# Fitting a minibinder to the helical face of a plasmid stabilization protein

The surface covered by the binder was a largely helical face of a bacterial plasmid stabilization system protein, where leucines, an isoleucine and two aromatic side chains lay among charged residues.

Target sequence: MSQAYHLVWTANALEDLLEIIAYIKEDNPDAAERVYRSIREKAESSSFFPLKGRVVPELEREGITLYREIVAPPWRIIYRIMDERVYVMAIVDSRRNLEDLLLRKLLKK

Starting binder, 71 residues: SFYAQAKLFLQILKALLPPEYKEVIEEMIKKVEETELDPSGSEEKLKEFIEKKLEEVGLSYFIKYFNMAVN

The predicted pose of the binder on its target:
Amino acid sequence: MSQAYHLVWTANALEDLLEIIAYIKEDNPDAAERVYRSIREKAESSSFFPLKGRVVPELEREGITLYREIVAPPWRIIYRIMDERVYVMAIVDSRRNLEDLLLRKLLKK
Amino acid sequence: SFYAQAKLFLQILKALLPPEYKEVIEEMIKKVEETELDPSGSEEKLKEFIEKKLEEVGLSYFIKYFNMAVN
């Protein structure tokens, strides 16, 4: 049996998730649960295979290589690895160009 | 439905918040299920119960997300 890292949901990631679910619920309440489960399951997979996700390209261009992503389409799940834990840091819509937003969310002044 | 969305919200909190909140969240889920099965059940009274319970246990910040989920 493989050893998994411990998965930790940051406050920002939980807020992102709750906002996504509320938005989807307005159009399709049954879809909200499926999206939640898809995001949660994909995030959990990062604790088993933490190096599978690519370094976030927008941040890598700025010289920041600490954050990785995996995708539950259309959602990008941003995480980092620290001290045998995987921290889910943010969840963003892959259809948006969010370079400045990601820098602000992950590097807060 | 209101009951389905309230349960989903509470299940997300139960899964993702620190474990000391698990018992109180399970209490709220049980109340949702009981109210859903009660022919005289009141969605407004259930909403008030959940909001008050979240406030009582220091989770007042999540009340806005609960309202987003069920409205």
């Amino acid at each position: 049996m493989s050893q998994a890292y411990h998965l930790v949901w940051t406050a920002n990631a939980l807020e992102d998730l709750l906002e996504i679910i509320a938005y989807i619920k307005e159009d399709n309440p049954d879809a909200a649960e499926r999206v939640y489960r898809s995001i949660r399951e994909k995030a959990e997979s990062s604790s088993f295979f933490p190096l599978k996700g690519r370094v976030v390209p927008e941040l890598e261009r700025e010289g920041i290589t600490l954050y990785r992503e995996i995708v539950a389409p259309p959602w990008r799940i941003i995480y980092r690895i620290m001290d045998e834990r995987v921290y889910v840091m943010a969840i963003v819509d892959s259809r948006r160009n969010l370079e400045d937003l990601l820098l602000r969310k992950l590097l807060k002044k | 439905s209101f009951y389905a969305q309230a349960k989903l919200f509470l299940q997300i909190l139960k899964a993702l918040l620190p474990p000391e909140y698990k018992e109180v969240i399970e209490e709220m889920i049980k109340k949702v299920e009981e109210t859903e099965l009660d022919p005289s059940g009141s969605e407004e009274k259930l909403k008030e119960f959940i909001e008050k319970k979240l406030e009582e246990v220091g989770l007042s910040y999540f009340i806005k997300y609960f309202n987003m989920a069920v409205n």

The binder met this face mainly through helices 1 and 4, both of which touched target Leu14 and Leu18. All structures and binding effects described here were computed, not observed. Each step mutated the incumbent, the best design up to that point, and was compared with it.

## Step 1: L8H+F9D+L17K

In helix 1, binder Leu8 lay against target Ala32 and Glu33, and Phe9 against target Leu18. The binder's loop residue Leu17 touched target Leu14. The triple mutant was inferior by the score and was dropped. It could not be placed reliably on the target. Putting polar groups at three nonpolar contacts was the likely cause, though their effects could not be separated.

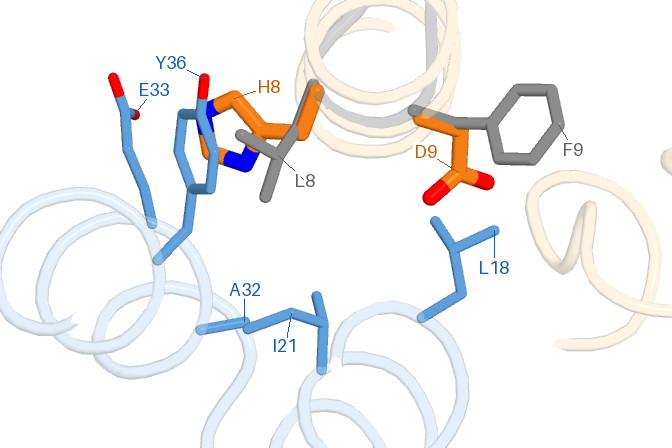
L8H and F9D laid onto the earlier design's pose, with old side chains gray, new ones orange, and target Leu18, Ile21, Ala32, Glu33 and Tyr36 blue. Throughout, dashed lines are the polar contacts of just the one model drawn; the text counts only contacts that most of the models share.

## Step 2: A15D

Binder Ala15, in helix 1, only grazed target Tyr36 and Arg40. With aspartate there, predicted binding was much stronger, and this variant became the incumbent. Asp15 rested against both residues, forming a hydrogen bond to the tyrosine and a salt bridge with the arginine. This edge of the site probably favored a polar partner, which a methyl group could not supply.

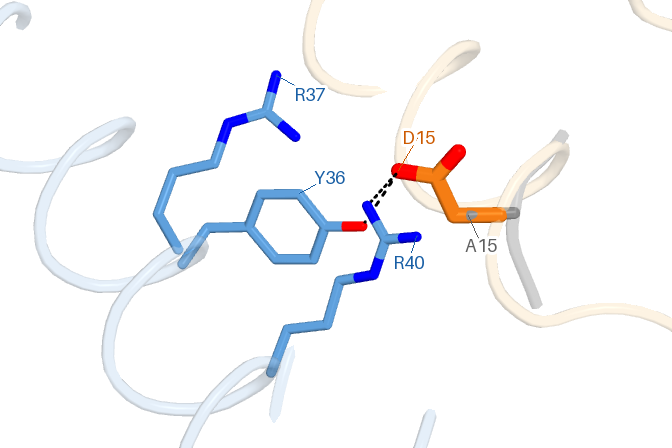
A15D beside target Tyr36, Arg37 and Arg40.

## Step 3: Y65Q

From helix 4, binder Tyr65 lay across target Glu15, Leu18 and Glu19 and hydrogen-bonded to Glu15. The mutant was predicted to bind more weakly, so tyrosine stayed. Gln65 still touched Glu15 and Leu18, but its hydrogen bond went to Glu19. A flexible amide was presumably a poor substitute for the broad surface of the ring.

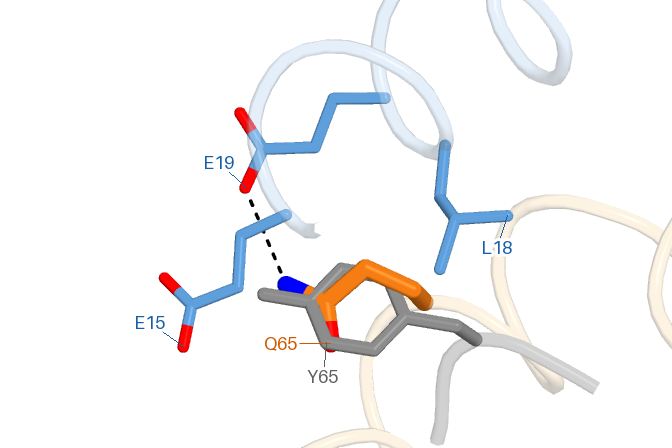
Y65Q with target Glu15, Leu18 and Glu19.

## Step 4: Q11I+D15I+L16I

Three residues of binder helix 1 became isoleucine. Gln11 had brushed target Tyr36, Asp15 had bonded to target Tyr36 and Arg40, and Leu16 had covered target Trp9 and Leu14. Predicted binding was far weaker, and the incumbent stood. No dependable pose emerged. Isoleucine could not reproduce the polar bonds of Asp15, which may explain part of the loss, but the other mutations could also have contributed.

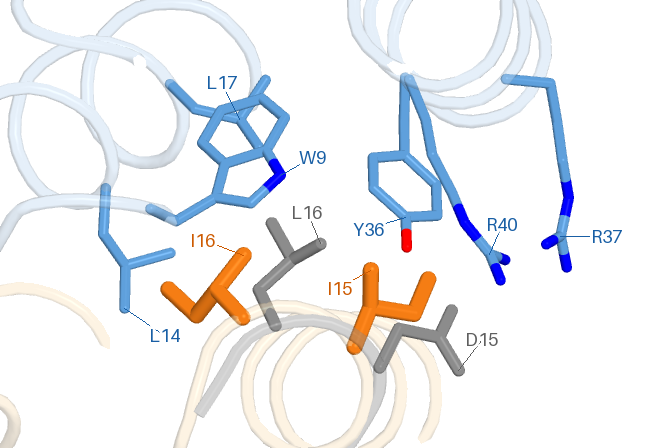
L16I and D15I laid onto the earlier design's pose, near target Trp9, Leu14, Leu17, Tyr36, Arg37 and Arg40.

## Step 5: L8F+D15P+Y61Q

Binder Leu8 contacted target Ala32 and Glu33, Asp15 held target Tyr36 and Arg40, and Tyr61 in helix 4 hydrogen-bonded to target Glu15. This combination was far inferior by the score and was discarded. Phe8 lay against target Lys25 and Glu33, Pro15 kept only a contact with Arg40, and Gln61 scarcely reached the target. Several other contacts shifted too. Proline gave up both side-chain polar bonds and may have strained helix 1, though it was not tested alone.

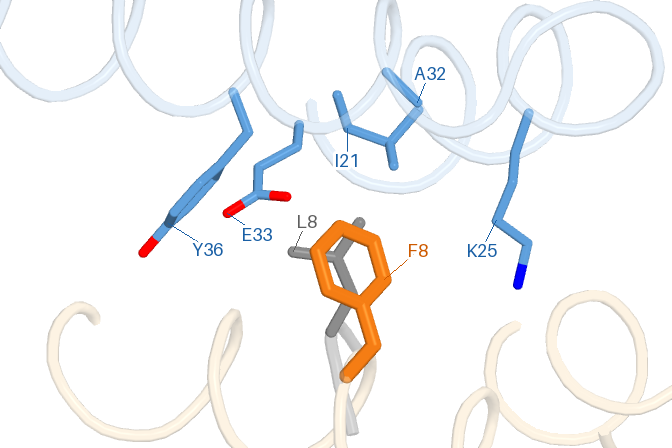
L8F among target Ile21, Lys25, Ala32, Glu33 and Tyr36.

## Step 6: L8K+Y61D+Y65Q

These mutations replaced binder Leu8, beside target Ala32 and Glu33, and the two tyrosines that hydrogen-bonded to target Glu15. The variant was predicted to bind much more weakly and was not kept. Lys8 formed a salt bridge with Glu33, but Asp61 brought a negative charge close to Glu15, and binder Asp15 lost its hydrogen bond to target Tyr36. Charge repulsion plausibly added to the cost already seen for Y65Q alone.

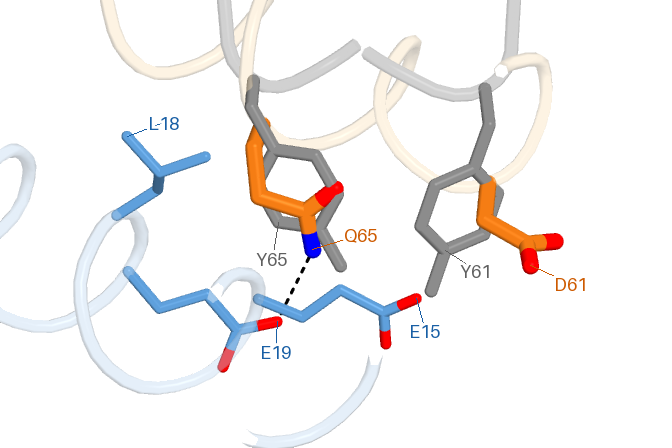
Y65Q and Y61D opposite target Glu15, Leu18 and Glu19.

## Step 7: D15T+L16K+N71D

Binder Asp15 engaged target Tyr36 and Arg40, Leu16 sat on target Trp9 and Leu14, and the terminal Asn71 had no steady partner. By the score the result was far inferior, leaving the incumbent in place. Its pose was too uncertain to assign contacts. Introducing lysine at a hydrophobic contact was one plausible cause among the three changes.

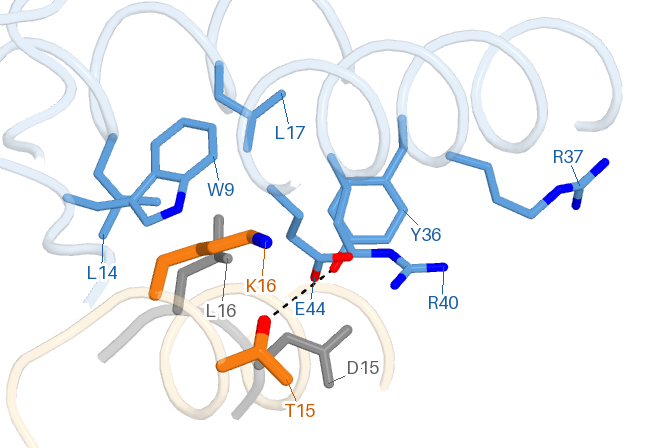
L16K and D15T with target Trp9, Leu14, Leu17, Tyr36, Arg37, Arg40 and Glu44.

## Step 8: A69I

Near the end of helix 4, binder Ala69 made only glancing contact with target Lys25. The isoleucine variant was predicted to bind more tightly and became the incumbent. Ile69 reached target Ile21 and Ala22, and the backbones of binder residues 69 and 71 hydrogen-bonded to Lys25, although binder Met68 lost touch with target Glu19. A larger, branched side chain may have seated this end of the helix better.

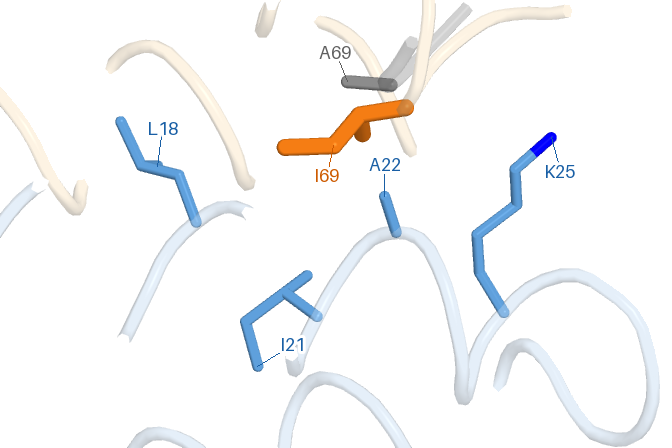
A69I beside target Leu18, Ile21, Ala22 and Lys25.

## Step 9: A4K+Q5L+F62L

Early in helix 1, binder Ala4 had no steady contact and Gln5 skimmed target Lys25 and Pro29. In helix 4, Phe62 rested on target Leu14 and Leu18. The variant was superior by the score, and all three mutations were carried forward. Lys4 formed a salt bridge with target Asp30, Leu5 settled against Lys25 and Pro29, and Leu62 retained only Leu14. Binder Leu13 gained contact with Leu14 as Leu16 lost it, and binder Ile69 reached Leu18. The new charge pair and nonpolar packing could both have helped, but no single mutation could be credited.

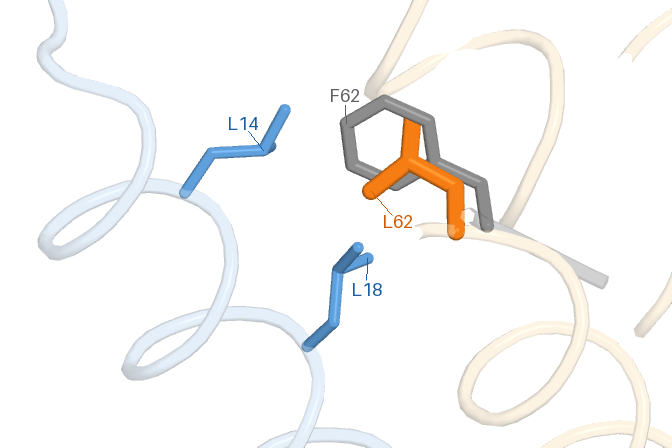
F62L next to target Leu14 and Leu18.

## Step 10: I12S+Y65R+M68W

Binder Ile12, in helix 1, spanned target Leu18 and Tyr36. In helix 4, Tyr65 covered target Glu15, Leu18 and Glu19, and Met68 lay on target Ala22. Predicted binding became far weaker, and the set was rejected. Ser12 touched only Tyr36 and Arg65 only Leu18, while Trp68 added Glu19. The extra contact apparently could not offset thinner packing over Leu18 and the lost hydrogen bond to Glu15.

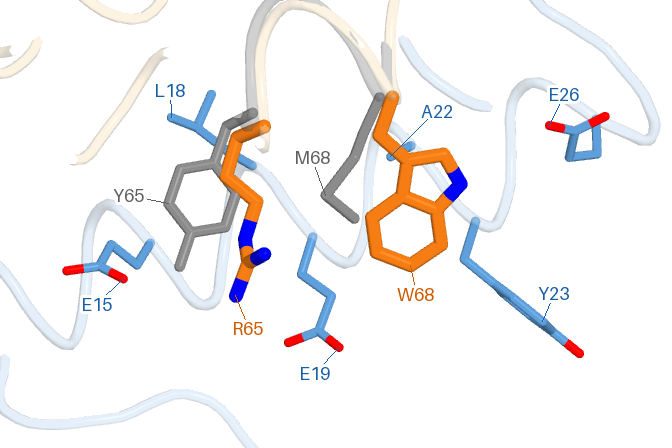
M68W and Y65R facing target Glu15, Leu18, Glu19, Ala22, Tyr23 and Glu26.

## Step 11: L5Y

Binder Leu5 lay against target Lys25 and Pro29. Tyrosine left predicted binding about the same, so leucine remained. Tyr5 kept both contacts and hydrogen-bonded to the target backbone at Lys25 and Asn28, while binder Met68 lost its backbone bond to Lys25. The gains and losses may have cancelled.

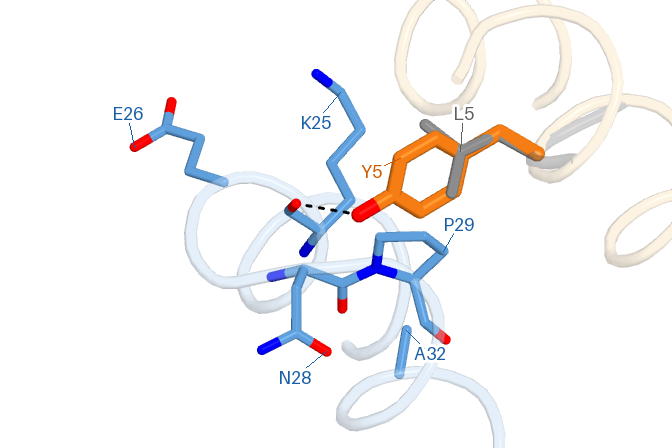
L5Y near target Lys25, Glu26, Asn28, Pro29 and Ala32.

## Step 12: N71Y

The binder's last residue, Asn71, hydrogen-bonded to target Lys25 through its backbone. The mutant was roughly level by the score and was not adopted. Tyr71 made the same bond and added nothing, suggesting that the side chain mattered little here.

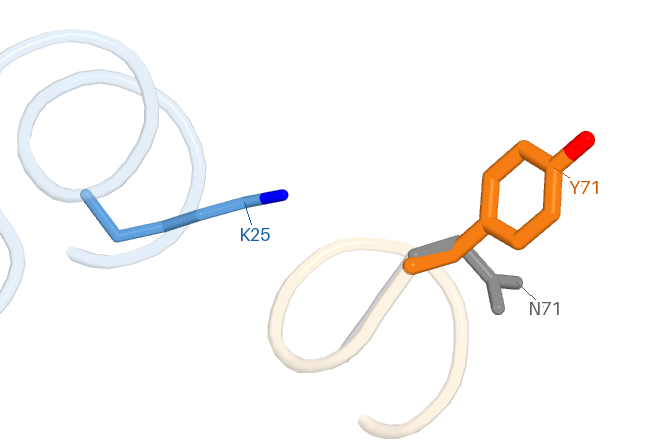
N71Y beside target Lys25.

## Step 13: I12M

Binder Ile12 contacted target Leu18 and Tyr36. With methionine, the design was predicted to bind about as tightly, and isoleucine stayed. Met12 preserved both contacts and extended to target Leu17 and Ile21. Either hydrophobic side chain seemed adequate, with methionine's reach perhaps offset by the cost of ordering a more flexible chain.

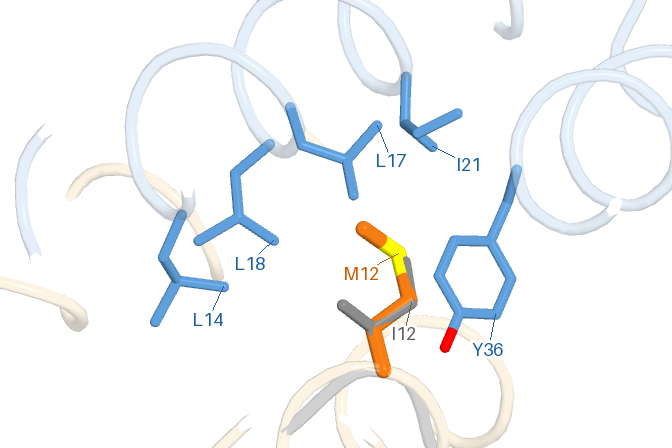
I12M among target Leu14, Leu17, Leu18, Ile21 and Tyr36.

## Step 14: D15S

Binder Asp15 had a hydrogen bond to target Tyr36 and a salt bridge with target Arg40. Predicted binding was essentially unchanged with serine, and the incumbent was retained. Ser15 kept only the hydrogen bond. The salt bridge thus appeared dispensable in this background, and the bond to Tyr36 may have been the more important part of the gain in step 2.

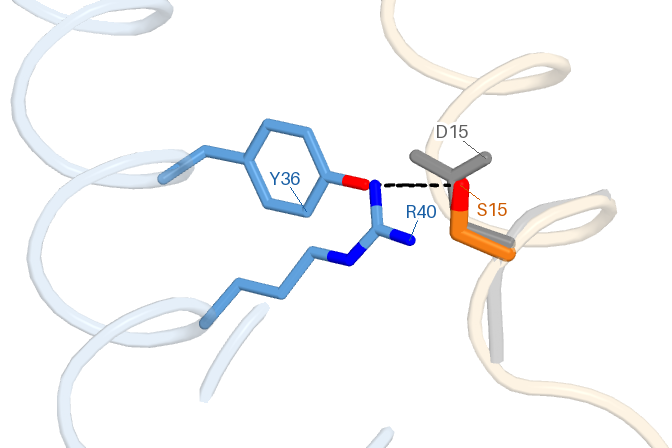
D15S with target Tyr36 and Arg40.

## Step 15: L16Y

In the incumbent, binder Leu16 rested against target Trp9 and Arg40. The tyrosine variant was predicted to bind far more weakly and was dropped. Tyr16 kept those partners and added target Leu17 and Tyr36, while binder Asp15 lost its packing against Arg40 and Leu62 lost target Leu14. The ring may have crowded the interface, but the contacts did not clearly explain so large a loss.

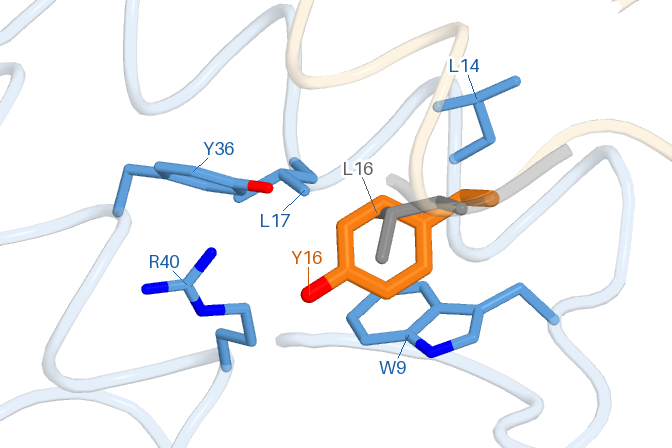
L16Y among target Trp9, Leu14, Leu17, Tyr36 and Arg40.

## Step 16: I69T

Binder Ile69 touched target Leu18, Ile21 and Ala22, with a backbone hydrogen bond to Lys25. The threonine variant was about equal by the score, so isoleucine was kept. Thr69 only brushed Leu18, Ala22 and Lys25, leaving the tie unexplained by contacts. The branched shape common to both side chains may have mattered more than close packing.

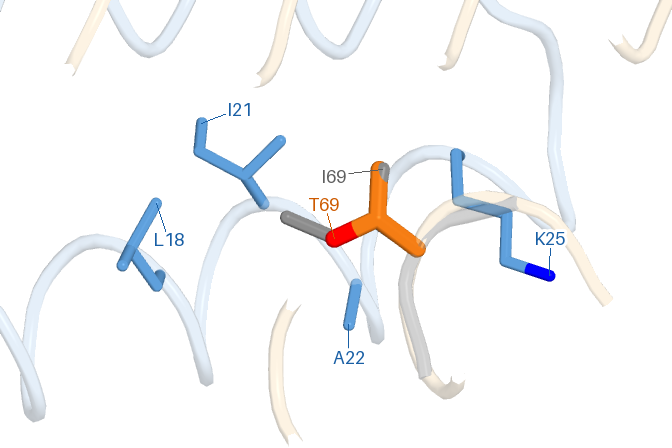
I69T near target Leu18, Ile21, Ala22 and Lys25.

## The final design and what the target favored

The best design overall was the variant from step 9, which differed from the start by A4K+Q5L+A15D+F62L+A69I. It was predicted to bind far more tightly than the starting binder, and its interface was modelled with confidence.

Final sequence: SFYKLAKLFLQILKDLLPPEYKEVIEEMIKKVEETELDPSGSEEKLKEFIEKKLEEVGLSYLIKYFNMIVN

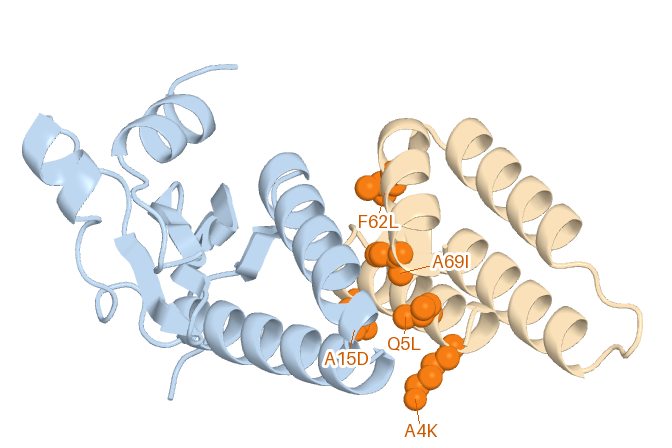
The whole final complex, with the target pale blue, the binder pale orange, and side chains that differ from the start as orange spheres.

The predictions favored a hydrophobic stripe along binder helix 1 and the following loop, with Leu8, Phe9, Ile12, Leu13, Leu16 and Leu17 covering target Trp9, Leu14, Leu18, Ala32 and Tyr36. Position 12 accepted isoleucine or methionine. Position 15 did best with a small polar residue, aspartate or serine, able to hydrogen-bond to target Tyr36.

On helix 4, they favored tyrosine at 65, across target Glu15, Leu18 and Glu19, and a branched residue over alanine at 69, near the binder's backbone bonds to target Lys25. Lysine at 4, opposite target Asp30, and leucines at 5 and 62 were favored as a group, while positions 5 and 71 tolerated tyrosine.

The clearest things to avoid were tyrosine at 16 and glutamine at 65, each of which weakened predicted binding on its own. Combined mutations argued, less directly, against polar residues in the hydrophobic stripe, proline within helix 1, and an acidic residue at 61 facing target Glu15.